The target is a MYND-type domain-containing protein from unclassified Cyanobacteriota.

Target sequence, possibly a single domain of the protein: MERSEVNFCMRCLTPLDDSTRRACFKCDRVTCSGRSCGIWVVLNRIWSCQVCVEEEIDAVIDQHENKLEPKDEY

Starting minibinder sequence: GPPSPAEAEARRRFIREVRRRLRRLLKNKIFGRGAAAEAASPEESAVIQAEIAREIIDEIRDYVEENGPQYGDSIEEFREIVMIVLFGAS

The predicted pose of the binder on its target:
């Protein structure tokens, strides 16, 4: 259906309604509101899906490495 | 004075191990088995995520104190990572 909203969580496949449906701010994946499927990034008041949260974890940690260690890698 | 090459390498190796542990702790504590409860609002999430943050920071501090207390100045940097991930601020 070209105008249907996604009706299942992309992460856990549970059926969604308006109260449980969340859209990831970064990738637009639609999940349920379960904490295994995403989190609220509290101060920004955005929902971030599990995949994007794990990517953000890696990015923030990698940025910490780059700030504190030499970048000359060969 | 600046650290010797050996001291710099030891610190780099230790901090890399702490980063590895922090990465695993964040992924496991946020999305692990005990994370099945609903996150209805940012406010509800704030309480739960503050508990998660404290647990992770305590585990990192314990690891540093046990295995590399001379690197204790790094703990605040790891706390900032946790706060950015869970709260969007440092």
């Amino acid at each position: 259906m070209e105008r249907s909203e996604v009706n299942f969580c992309m992460r856990c496949l549970t059926p969604l309604d308006d109260s449980t449906r969340r859209a990831c701010f970064k990738c637009d994946r639609v999940t349920c509101s379960g904490r295994s499927c995403g989190i609220w990034v509290v101060l920004n008041r955005i929902w971030s899906c599990q995949v994007c949260v794990e990517e953000e974890i890696d990015a923030v940690i990698d940025q910490h490495e780059n700030k504190l260690e030499p970048k000359d890698e060969y | 004075g600046p650290p010797s090459p050996a001291e710099a390498e030891a610190r780099r190796r230790f901090i890399r191990e702490v980063r590895r542990r922090l990465r695993r702790l964040l992924k496991n504590k946020i999305f692990g088995r005990g994370a099945a409860a609903e996150a209805a609002s940012p406010e509800e999430s704030a309480v739960i995520q503050a508990e998660i943050a404290r647990e992770i920071i305590d585990e990192i501090r314990d690891y540093v104190e046990e295995n590399g207390p001379q690197y204790g100045d790094s703990i605040e940097e790891f706390r900032e990572i946790v706060m950015i991930v869970l709260f969007g601020a440092s």

All structures and binding outcomes here come from computational predictions, not from measurements.

Looking at Q49N in the binder's second helix, the predicted binding verdict is neutral. Q49 hydrogen-bonds to the backbone of target W40. Asparagine carries the same amide on a shorter stalk, keeps that bond and also touches target V42. The added contact brings no clear benefit, and the starting design remains the running best.

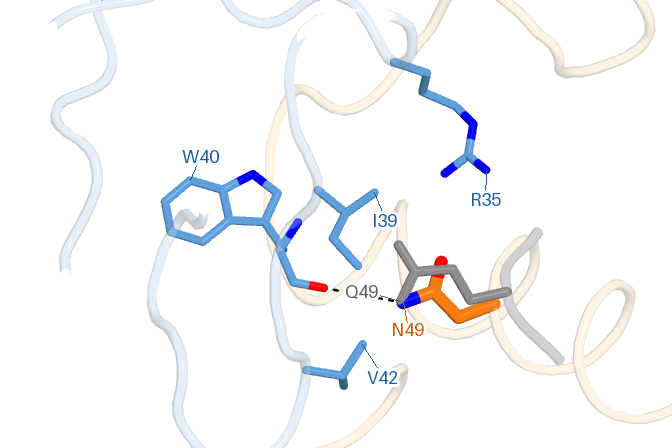
Q49N near target R35, I39, W40 and V42, with the old side chain gray, the new one orange and target residues blue. Each close-up shows one of several predicted models, with close polar atoms joined by dashes; only those that persist from model to model count as bonds in the text.

The E38T variant, set against the running best, is predicted to be a weaker binder. In the loop after the binder's first helix, E38 hydrogen-bonds to target S33, whereas threonine merely rests against S33 and G34. Farther away, binder E77 and L86 lose their hydrogen bonds to target H64 and V42, and binder F87 loses its packing with target L43, although E77 now touches target L68. The cost may therefore be partly indirect. E38 stays.

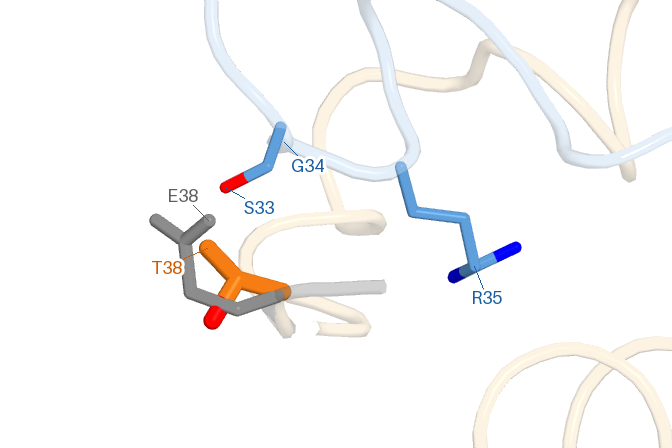
E38T beside target S33, G34 and R35.

Introduce R19L and what you get is an improvement in predicted binding. On the first helix, R19 lies against target I61 and E65, hydrogen-bonds to H64 and forms a salt bridge with E69. Leucine gives up the polar links and nestles against target I61, H64 and E65. Binder R12 and I15 also gain contact with target L68, and R12 with target P70, while binder F78 leaves target H64. A compact hydrophobic side chain plausibly lets the helices fit together better. This design becomes the running best.

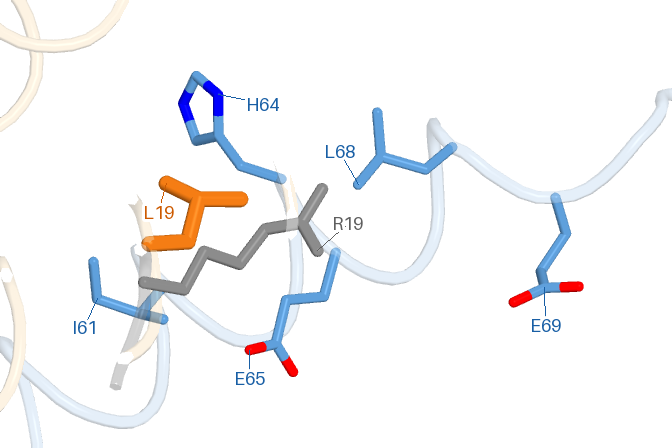
R19L with target I61, H64, E65, L68 and E69.

For F87K in the third helix, the computed verdict is unfavorable. The phenylalanine lies against target V42 and L43, and its backbone hydrogen-bonds to that of L43. Lysine preserves the interactions with L43 but loses V42. A flexible, charged side chain is probably a poorer cover for this hydrophobic patch than an aromatic ring, and F87 is retained.

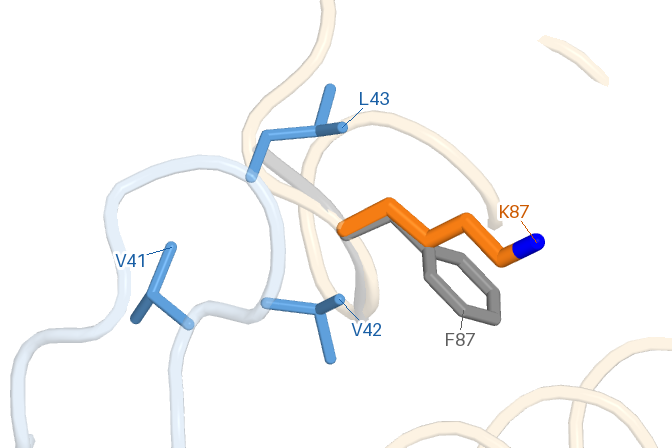
F87K next to target V41, V42 and L43.

Set against the running best, the R23K variant is modelled as an equivalent binder. From the first helix, R23 forms salt bridges with target D58, D62 and E65 and leans on I61. Lysine loses those bridges and lies along target I57 and I61. Exposed salt bridges compete with water, which may explain why they seem dispensable here. The change is not kept.

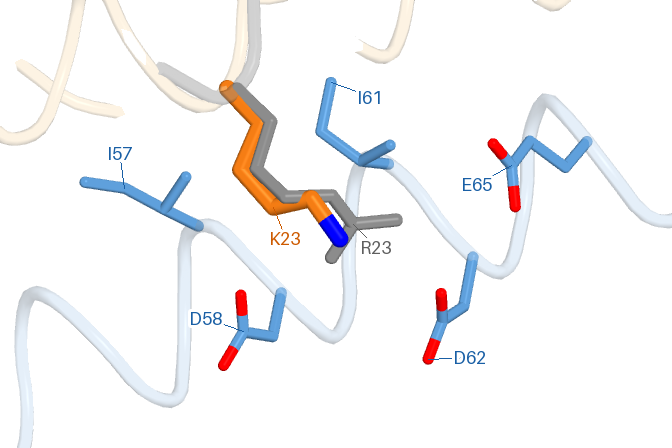
R23K among target I57, D58, I61, D62 and E65.

Introduce I15V and you get no shift in predicted binding. This first-helix position touches target L68 with either side chain. Both are branched and hydrophobic, and the extra carbon of isoleucine appears to add little. The running best keeps I15.

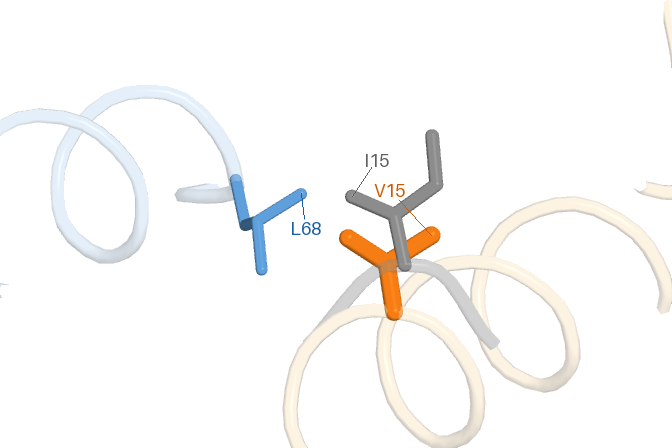
I15V alongside target L68.

Looking at A89V, near the binder's C-terminus, the predicted verdict is neutral. Alanine only grazes target L43, while the larger valine sits against it. A small hydrophobic contact from a possibly mobile tail may be worth little, and A89 stays.

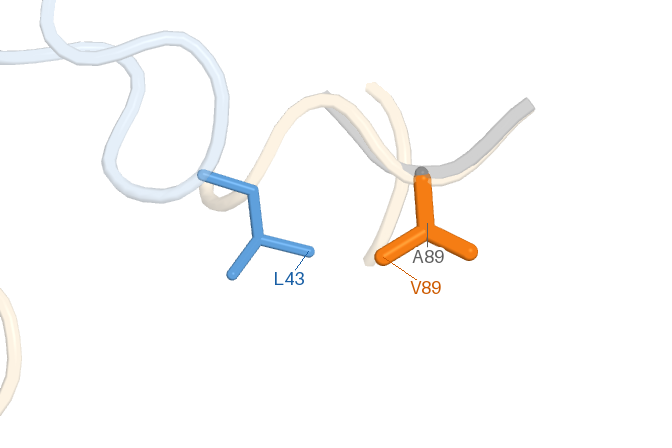
A89V near target L43.

The I48D variant is expected to bind about as well as the running best. I48, in the second helix, rests against target R35. Aspartate maintains that contact and adds a salt bridge to the same arginine. The cost of stripping water from a carboxylate may cancel the attraction, and the change is set aside.

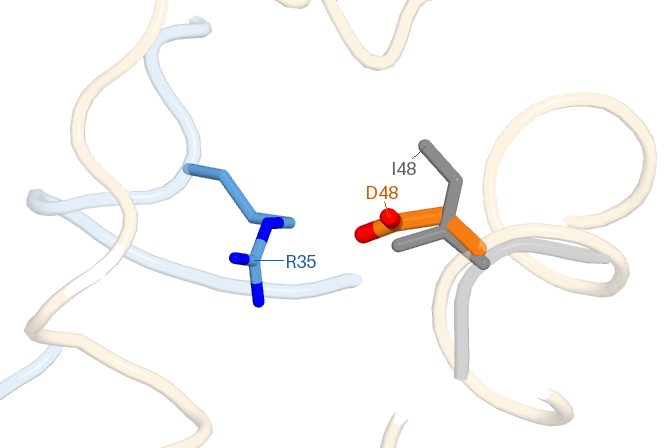
I48D beside target R35.

Introduce E38T again, now with L19 in place, and there is no shift in computed binding. Threonine once more trades the hydrogen bond to target S33 for simple contact, but this time nothing is lost elsewhere. That suggests the earlier decline owed more to the distant losses than to this bond, and shows how an outcome can depend on the surrounding design. E38 remains.

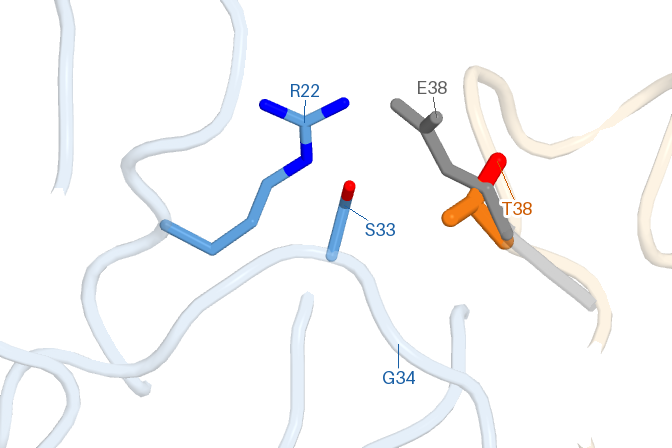
E38T with target R22, S33 and G34.

With R12Q in the first helix, the modelled binding verdict is neutral. Arginine touches target L68 and P70, and glutamine touches target L68 and E69. Either long side chain can reach this end of the target helix, so the positive charge seems unnecessary. The running best is unchanged.

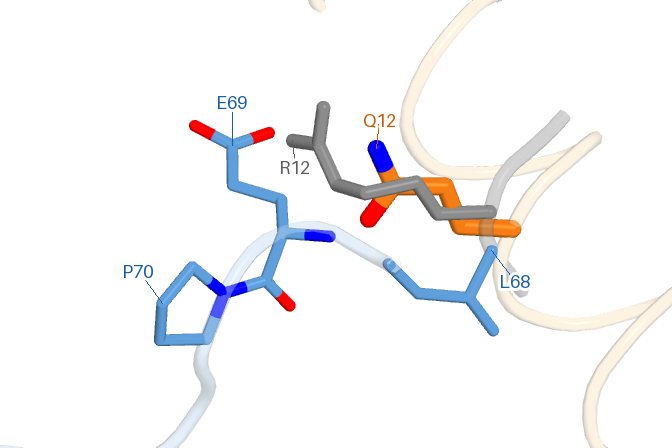
R12Q near target L68, E69 and P70.

The L26Y variant, set against the running best, is predicted to be a far weaker binder. L26 extends from the first helix to meet target I57. With tyrosine, the binder cannot be placed reliably on the target, so its new contacts are unknown. A bulky ring with a polar hydroxyl may simply not fit a hydrophobic space that suits leucine. L26 is retained.

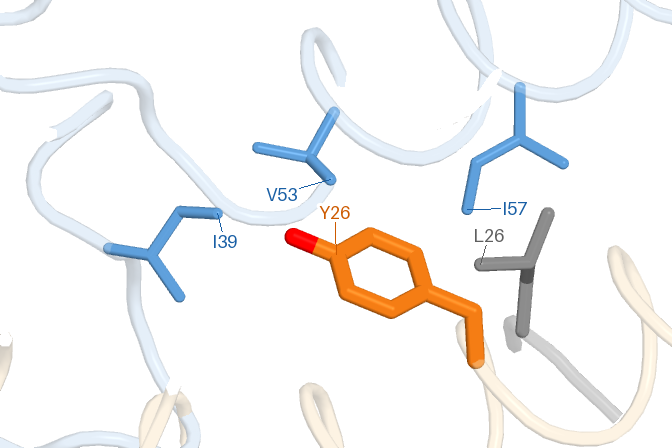
L26Y overlaid on the earlier design's pose, with target I39, V53 and I57.

Bring Q49N back, this time alongside L19, and predicted binding again holds level. Asparagine preserves glutamine's hydrogen bond to the backbone of target W40, adds one to target R35 and touches target V42. More contacts do not necessarily make a better design, and Q49 stays in the running best.

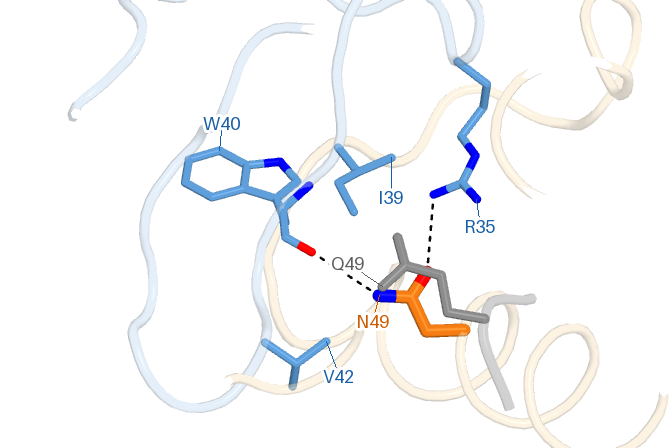
Q49N among target R35, I39, W40 and V42.

Looking at R23P, the predicted verdict is strongly unfavorable. Arginine reaches target D58, I61, D62 and E65, but the proline variant yields no trustworthy model of the complex. Since lysine loses the salt bridges without penalty, the likelier culprit is the backbone. Proline lacks the amide hydrogen that a helix needs and could distort the first helix where it meets the target. The change is dropped.

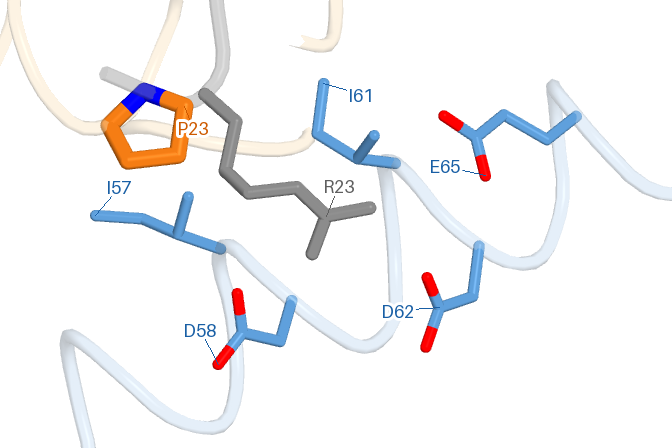
R23P overlaid on the earlier design's pose, with target I57, D58, I61, D62 and E65.

Compared with the running best, the K27H variant is computed to be an equivalent binder. K27, on the first helix, lies against target E54 and I57 and forms a salt bridge with D58. Histidine keeps the packing and substitutes a hydrogen bond to D58, while binder F31 loses touch with target E54. A polar partner seems sufficient for this aspartate, but with no gain K27 stays.

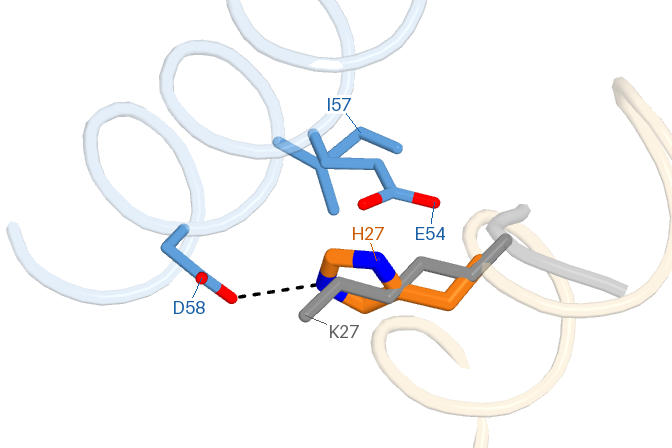
K27H next to target E54, I57 and D58.

Introduce Q49R and what you get is a decline in predicted binding. Like glutamine, arginine hydrogen-bonds to the backbone of target W40, so the local contact does not explain the result. Elsewhere, binder E77 loses its hydrogen bond to target H64, and binder F87 loses its backbone bond and packing with target L43. Accommodating the long, charged side chain may unsettle the third helix. The change is not adopted.

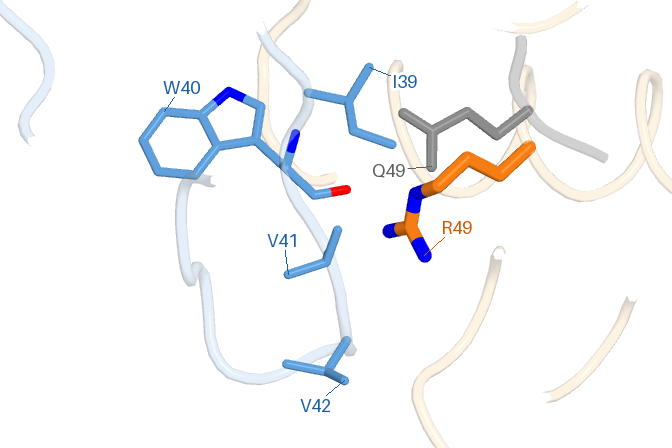
Q49R with target I39, W40, V41 and V42.

For E80S, the computed binding verdict is neutral. Neither glutamate nor serine at this third-helix position makes a persistent contact with the target, which probably explains why size and charge matter so little. E80 is kept.

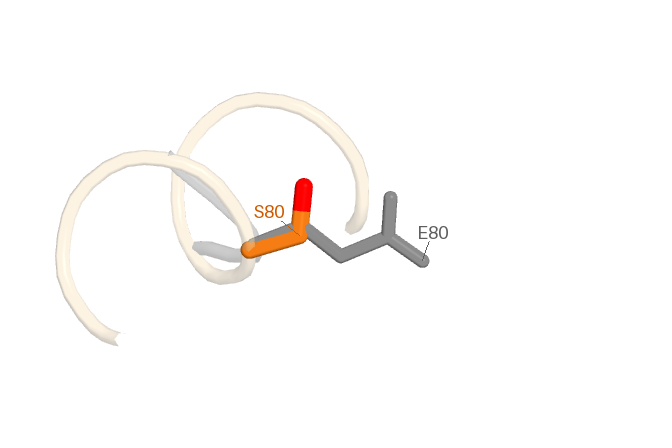
E80S, with no target residue near enough to be drawn.

The Q49H variant, set against the running best, is predicted to be a stronger binder. Histidine gives up the hydrogen bond to the backbone of target W40 and instead settles against target I39 and V42. Its compact ring may cover these hydrophobic side chains better than an amide or a long, charged arginine. Asparagine reaches V42 without benefit, which hints that I39 or the ring's shape matters. This design becomes the running best.

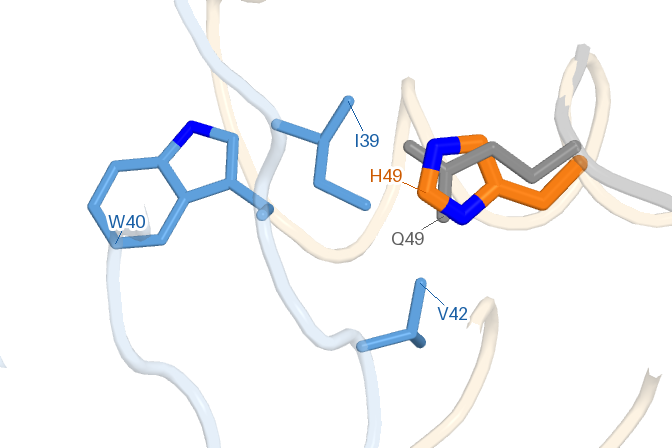
Q49H beside target I39, W40 and V42.

Introduce A37E and you see no shift in modelled binding. In the loop after the first helix, the backbone of A37 hydrogen-bonds to the backbone of target R35. Glutamate preserves this bond, which does not involve the side chain, and forms no salt bridge with the arginine. A37 stays.

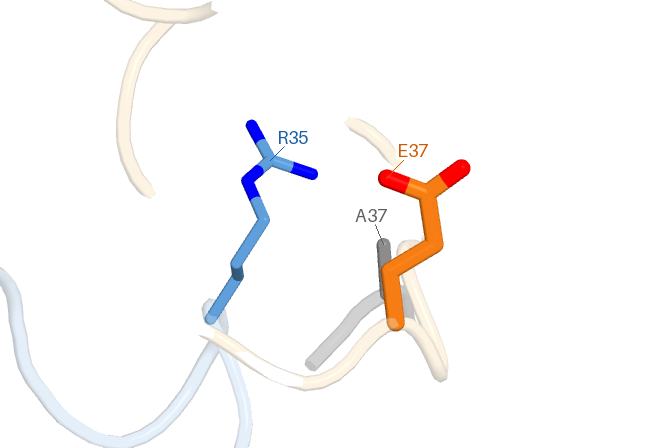
A37E near target R35.

The best design overall carries R19L/Q49H. It is predicted to bind better than the starting design, and its interface is modelled with confidence.

Final sequence: GPPSPAEAEARRRFIREVLRRLRRLLKNKIFGRGAAAEAASPEESAVIHAEIAREIIDEIRDYVEENGPQYGDSIEEFREIVMIVLFGAS

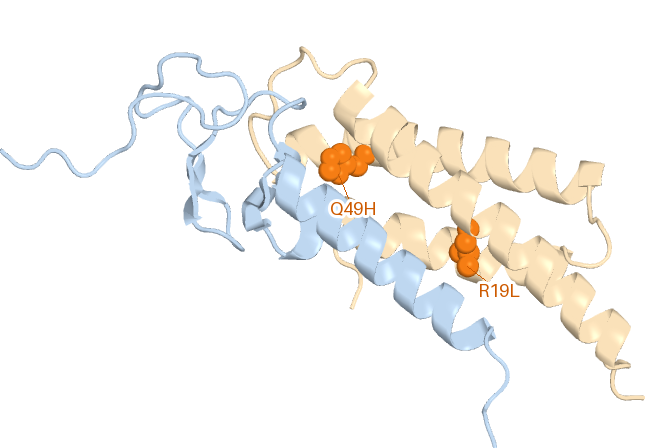
The whole final complex, with the target pale blue, the binder pale orange and the R19L/Q49H side chains as orange spheres.

The predictions favor a binder that fits hydrophobic side chains to two regions of this target. Along the target helix bearing I57, V60, I61, H64 and L68, the binder supplies I15, L19, L22, L26, I81 and V85, with leucine preferred to arginine at position 19. Around target I39, V42 and L43, the binder supplies the rings of F31, H49 and F87, and rings fare best among the residues tried at 49 and 87. Backbone hydrogen bonds from binder A37, A39, A40, L86 and F87 complete the arrangement. Several of these positions are never varied, so their roles rest on the modelled structure alone.

Polar contacts appear more negotiable: binder positions 12, 23, 27 and 48 accept the polar replacements tried, and an added salt bridge or hydrogen bond need not help. The predictions favor avoiding proline within the first helix and tyrosine at 26 above all, followed by lysine at 87 and arginine at 49, with glutamate a safer choice than threonine at 38.